# Binding the strand edge of ribosomal protein cS23

An exposed β-strand offers backbone hydrogen bonds, but a partner must also suit the greasy and charged side chains around it. That is the problem posed by this site on the eukaryotic small ribosomal subunit protein cS23.

Target sequence: MQKFVWKVVCLENKIAICLDQQLADKTSPVTEYFFWPQSDAWDELNKLLESKPWITLSNRIFVLNILTDLINYWDEKKSFDQSDWPLLKEKFPDVVFIYIK

Starting 81-residue minibinder: QLSELAKVILDLIRRGGRVDVIVRAKSEEEAERIAREDFAEPLGADKDDFVVRYEPGDDGDPIEVLSPSERFLARVKELLQ

Here is the predicted structure of the unmutated complex.
């Protein structure tokens, strides 16, 4: 089974988002980083993932639903604050959060 | 040549002189790999240019801190001129 991991870089007024794929012992990038809200990262990532024939429809829907939830959370709160980590871990257990300080 | 993310990080280094990259991942190995592959390598840092520190997380997930060395900070300022 393919496993996909979202990575979210938390910046001052934006986030950068990319997808990795885990295959057995190794991880390889599926996408480069896309920025939200400066660009429509959801639309860009959807089109990019659709263009990759090895990604099944069900996997694409699954990862895009997580992306939707990430974007909605950020649009509401404008942060993925480390002080909210118990909630973030519960809501996004497989997402890697990266902070630049 | 540089990714957009790399350009953002270089600009932060230019303005503030130092940045720490904190990665909350499921393992120390994964956090270190991400810090190196997504941040240090695209910036042209070798392993001696960055200091990697593990900070404990609230629930046992590793937190990896990447702090640039003085030598690397000087190089970044040259690159952004």

All structures and binding changes here are computed rather than measured. Initially, the binder's first strand pairs with target F97, Y99 and K101, while two helices cover neighboring side chains. Each round alters the parent, the best design so far.

## 1. What does S3D+L5E+K26E+R75A do?

The modelled interaction gets much weaker, with no reliable placement of the binder. Binder L5 rests on target V9, Y33 and F35, and binder K26 forms a salt bridge with target D94. Glutamates would put charge on that hydrophobic patch and repel D94, so either could be responsible. Binder S3 and R75 have no lasting contacts.

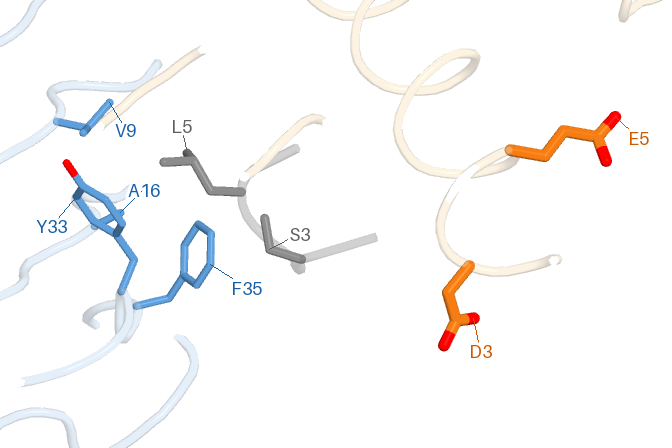
L5E and S3D overlaid on the parent's pose near target V9, Y33 and F35, with old side chains gray, new ones orange and target residues blue. Dashes in these pictures mark polar contacts in a single prediction; the text counts only contacts that most of the models share.

## 2. How does D20Y+R33E fare?

It is predicted to be very harmful, leaving the binding arrangement uncertain. The parent's D20 hydrogen-bonds to target K101, backbone to backbone. Binder R33 touches target T27 and pairs with the target's own D20, an attraction that glutamate would turn into repulsion.

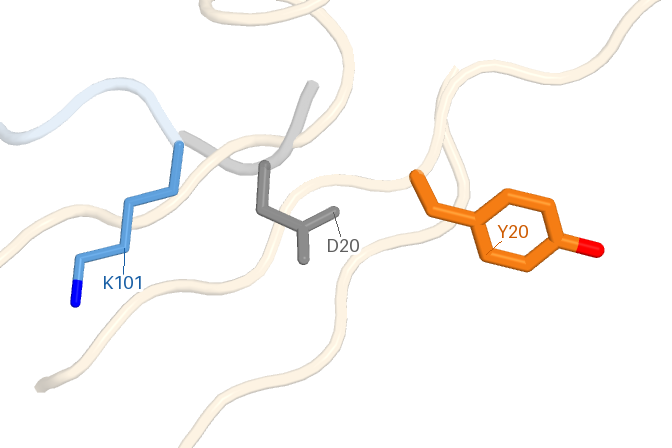
D20Y overlaid on the parent's pose beside target K101.

## 3. What about I9L+D20Y?

This variant falls far behind in the prediction and has no dependable pose. Binder I9 makes no regular target contact in the parent, so suspicion falls on the tyrosine at the end of the paired strand. Leucine could also disturb the first helix.

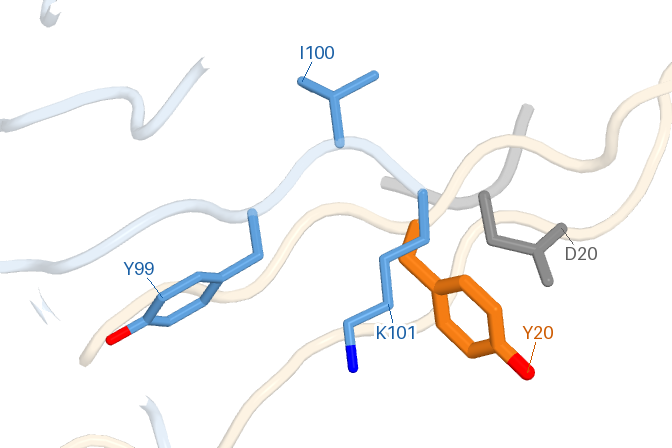
D20Y overlaid on the parent's pose near target Y99, I100 and K101.

## 4. What follows from E4M+L5W?

A much weaker binder is expected. In the first helix, M4 keeps its predecessor's contact with target F35 and adds Y33. W5 keeps target V9 and Y33, trading F35 for A16 and I100. Elsewhere, binder V21 leaves target I100, binder R33 loses its salt bridge, and binder D38 stops packing against target Y33. The bulky indole may be crowding the interface.

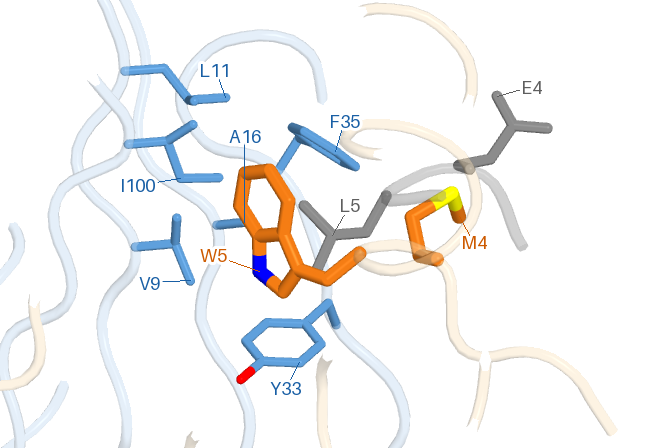
L5W and E4M among target V9, L11, A16, Y33, F35 and I100.

## 5. How does D20Y+K26E compare?

It is expected to hurt badly, and no trustworthy complex emerges. The substitutions flank the binder's pairing strand: one replaces the aspartate opposite target K101, and the other swaps a salt bridge to target D94 for like charges. Their effects cannot be separated.

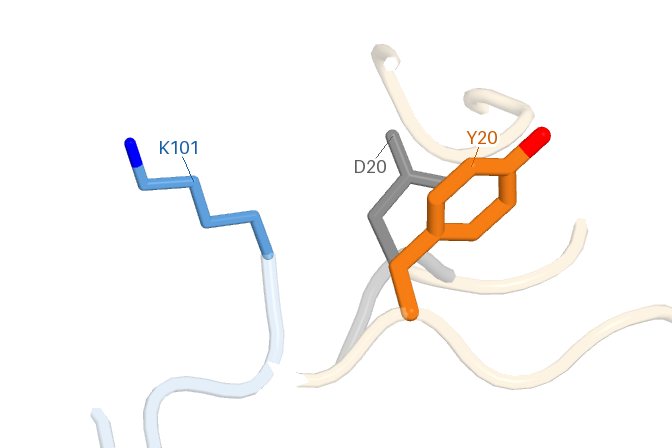
D20Y beside target K101.

## 6. What comes of E4L+D20Y+R33E+A74D?

The modelled interaction weakens sharply, without a credible pose. Leucine could plausibly maintain binder E4's contact with target F35, and binder A74 has no steady target partner. The other substitutions repeat round 2, again removing the arginine that pairs with target D20.

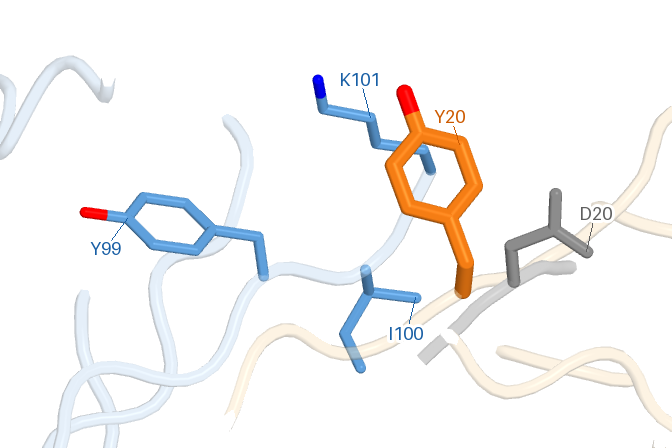
D20Y overlaid on the parent's pose near target Y99, I100 and K101.

## 7. Where does E4D+L12Y+E30D+D38T land?

It comes out far behind in the prediction. Binder D4 still touches target F35, and Y12 gains a hydrogen bond to target E12's backbone and packs against I100. Binder D30 loses its predecessor's faint contacts.

In the second helix, binder D38 has a salt bridge to target K7 and a hydrogen bond to Y33, whereas the uncharged T38 only grazes them. The pose shifts, and binder R24 loses its backbone bond to target F97. These losses probably outweigh the gains.

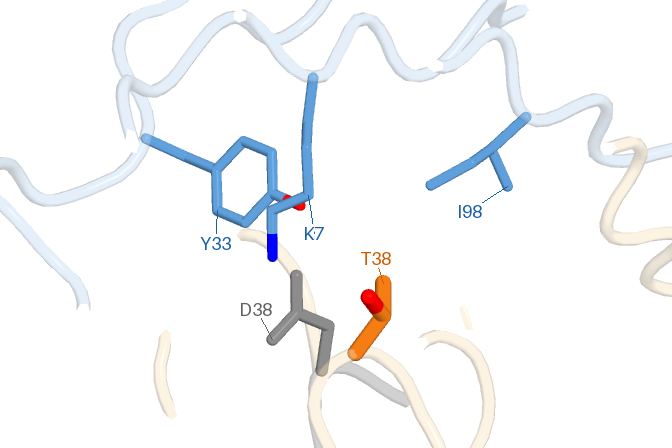
D38T near target K7, Y33 and I98.

## 8. What does D11E+I22F+K26R+D61S change?

It is predicted to be helpful and becomes the parent. Binder F22 preserves the backbone bond to target Y99 and the contact with K101, and now also packs against Y99. In the nearby loop, binder R26 stays against target D94, reaches V5 and hydrogen-bonds to Q22.

Binder E11 has no steady contact, and S61 merely brushes target W85. Binder I9 takes over from V21 against target I100, while binder R24 stops packing on target Y99. The aromatic ring and longer-reaching arginine are plausible contributors, though neither is tested alone.

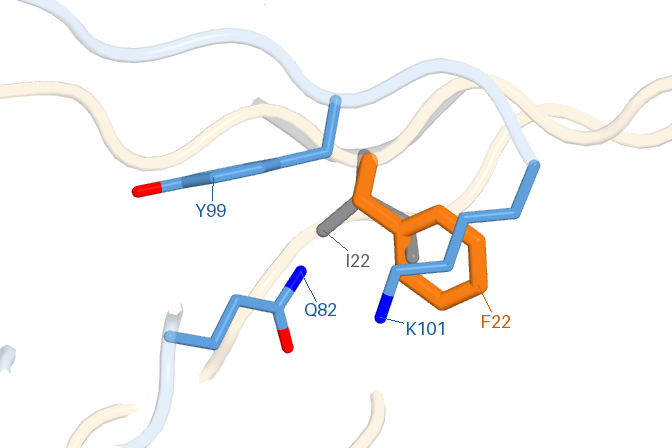
I22F near target Q82, Y99 and K101.

## 9. What is the effect of I34L+F39W?

The prediction is a far weaker binder with no settled placement. In the parent's second helix, I34 lies against target K7 and V96, and F39 against target I98. Both replacements remain hydrophobic, so altered branching or extra bulk may spoil the fit.

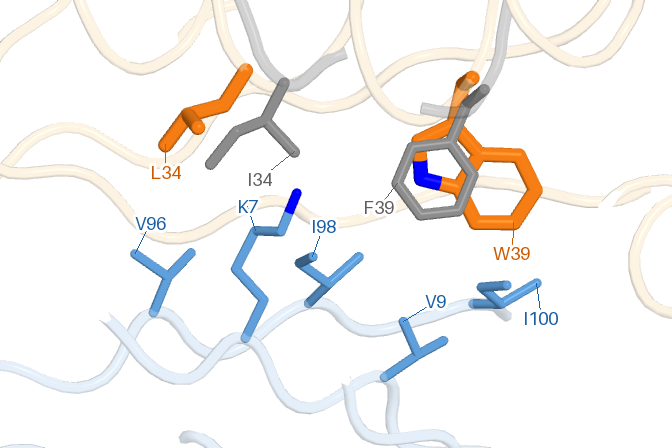
F39W and I34L overlaid on the parent's pose near target K7, V96 and I98.

## 10. How does L5M+D20N+R26F+D38G perform?

It is expected to hurt greatly, and the pose is unreliable. Binder F26 cannot reproduce arginine's hydrogen bond to target Q22. Binder G38 has no side chain for target K7 or Y33 and may loosen its helix. Changes to binder L5 on the hydrophobic patch and binder D20 opposite target K101 further obscure the cause.

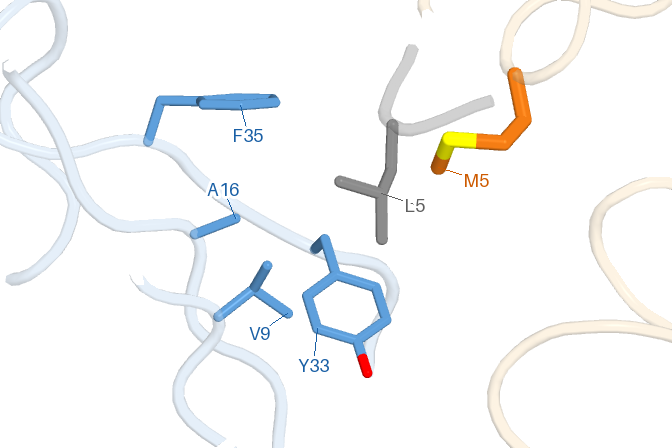
L5M overlaid on the parent's pose near target V9, A16, Y33 and F35.

## 11. What happens with V19Q+F22E?

The modelled interaction gets far weaker, and no convincing arrangement appears. Binder V19, just before the pairing strand, contacts target I100 in the starting design, and the parent's F22 covers target Y99 and K101. Although glutamate might attract K101, both polar replacements sacrifice hydrophobic surface, a likely cost.

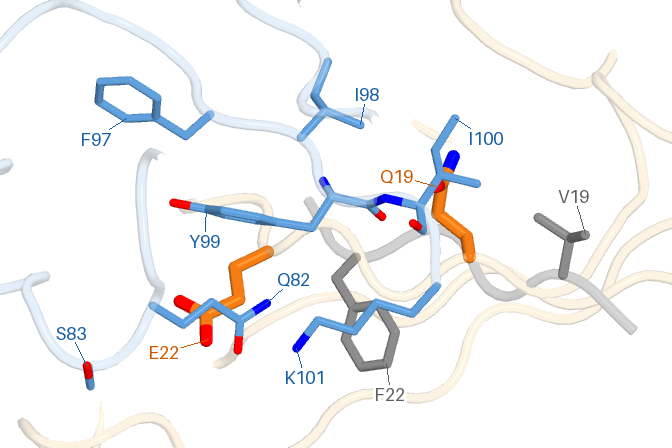
F22E and V19Q overlaid on the parent's pose along target F97 through K101.

## 12. How does I9E+I34V turn out?

It is predicted to be severely harmful, with the binder's position left in doubt. Binder I9 now packs against target I100, where a carboxylate would be poorly suited. Valine at binder position 34 offers one carbon less to target K7 and V96. Either may undermine the packing.

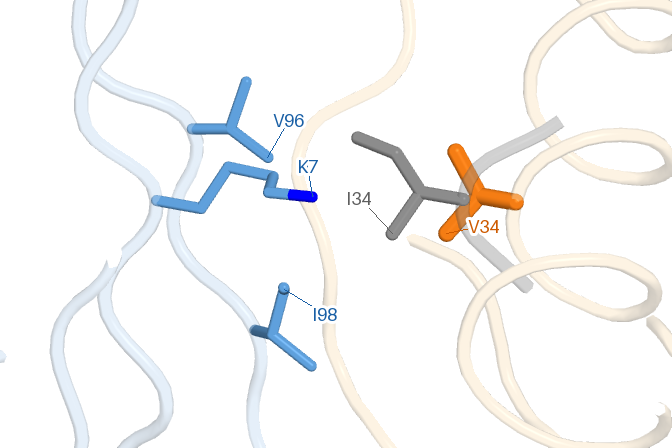
I34V overlaid on the parent's pose near target K7, V96 and I98.

## 13. What results from L5A+R26M+F39I+I63V?

This design trails by a wide margin in the prediction and lacks a reliable pose. Binder L5 shrinks over target V9, Y33 and F35, as does binder F39 over target I98. Binder M26 gives up the charge beside target D94, while binder I63 only skims target Q82 to begin with. Lost packing and polar contacts could both matter.

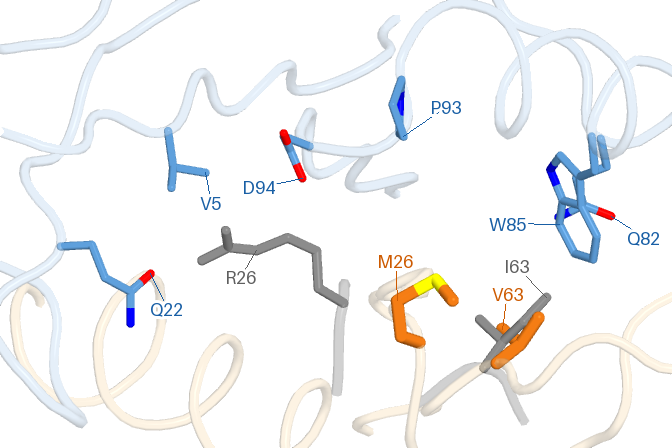
R26M and I63V with target V5, Q22, Q82, W85 and D94.

## 14. What does L12K+V23I bring?

It is expected to be a stronger binder and is carried forward. Binder L12 only grazes target L11 and I100, whereas K12 packs against I100, presumably using its hydrocarbon stem. On the pairing strand, binder I23 retains valine's contact with target I98, and its extra carbon may fill the space better. Either could explain the gain.

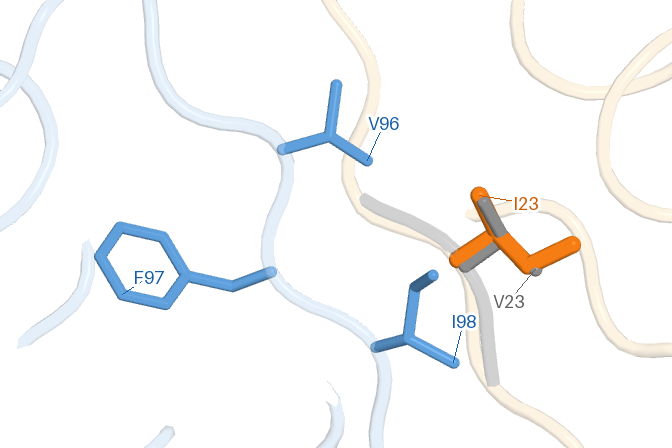
V23I beside target V96, F97 and I98.

## 15. How does D20T+R24L measure up?

The modelled interaction gets weaker. Binder T20 and L24 preserve the backbone bonds to target K101 and F97. L24 keeps arginine's contact with target W85 and adds K89 and F97, and binder F22 also reaches W85. However, binder R26 loses the salt bridge it makes to target D94 in this parent, which may offset the added packing.

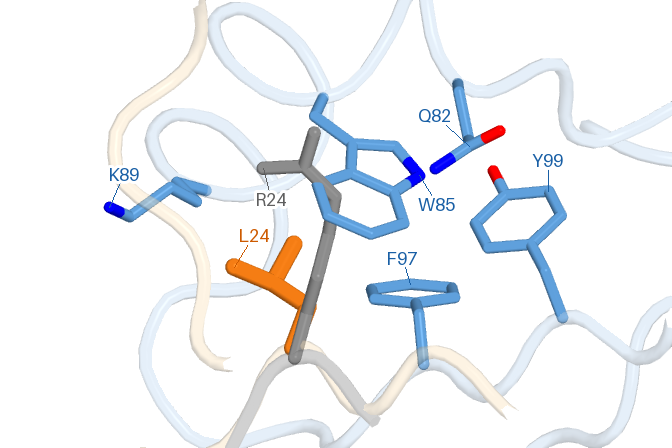
R24L among target Q82, W85, K89, F97 and Y99.

## 16. What is the verdict on R24L+D38E?

It comes out behind in the prediction. Binder L24 makes the same contacts as in round 15, and binder S61 and I63 gain contacts with target K89 and W85, respectively. The longer binder E38 keeps the salt bridge to target K7 but loses both the hydrogen bond and packing with Y33. Binder R33 escapes the like charge of target K7 but loses its bridge to target D20. Lost polar contacts may explain the decline, though the shared R24L is also suspect.

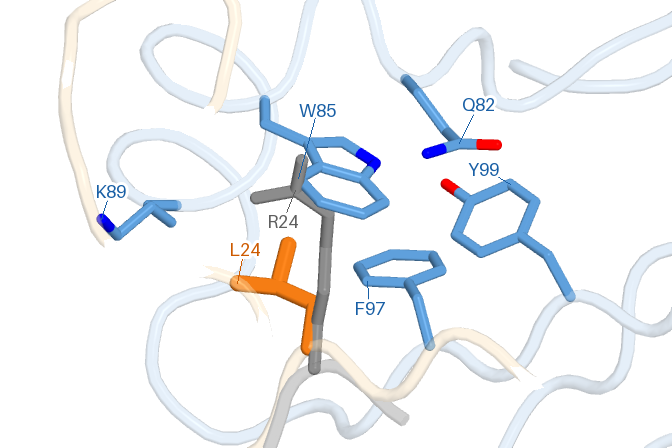
R24L with target Q82, W85, K89, F97 and Y99.

## What does this target want from a binder?

The best design in the prediction comes from round 14 and carries D11E+L12K+I22F+V23I+K26R+D61S.

Final sequence: QLSELAKVILEKIRRGGRVDVFIRARSEEEAERIAREDFAEPLGADKDDFVVRYEPGDDGSPIEVLSPSERFLARVKELLQ

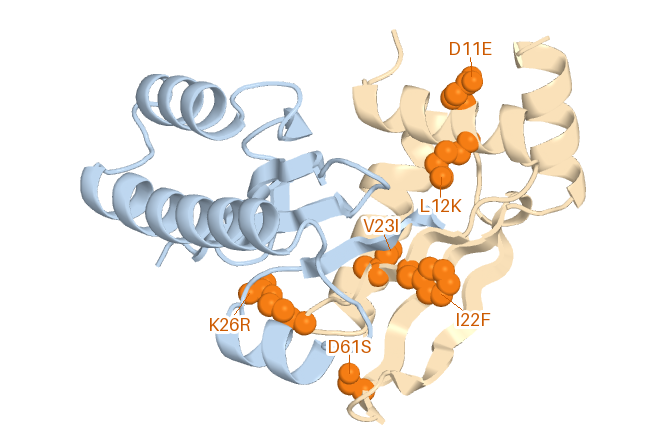
The final complex, with the target pale blue, the binder pale orange and side chains that differ from the start as orange spheres.

The predictions favor a strand whose positions 20, 22 and 24 pair with the backbone of target K101, Y99 and F97. Closely fitted hydrophobic side chains surround it: binder F22 on target Y99, I23 and F39 on I98, and I34 on V96. In the first helix, binder L5 and V8 cover target V9, L11, Y33 and F35, while binder I9 and K12 meet target I100.

Complementary charges complete the modelled interface. Binder R26 pairs with target D94, binder R33 with target D20, binder D38 with target K7, and binder D59 with target K89.

Because substitutions always come in groups, the cautions are tentative. The predictions disfavor reversing those charges at binder positions 26 and 33, replacing D38, placing tyrosine at 20 or leucine at 24, and putting acidic or poorly sized side chains into the hydrophobic contacts.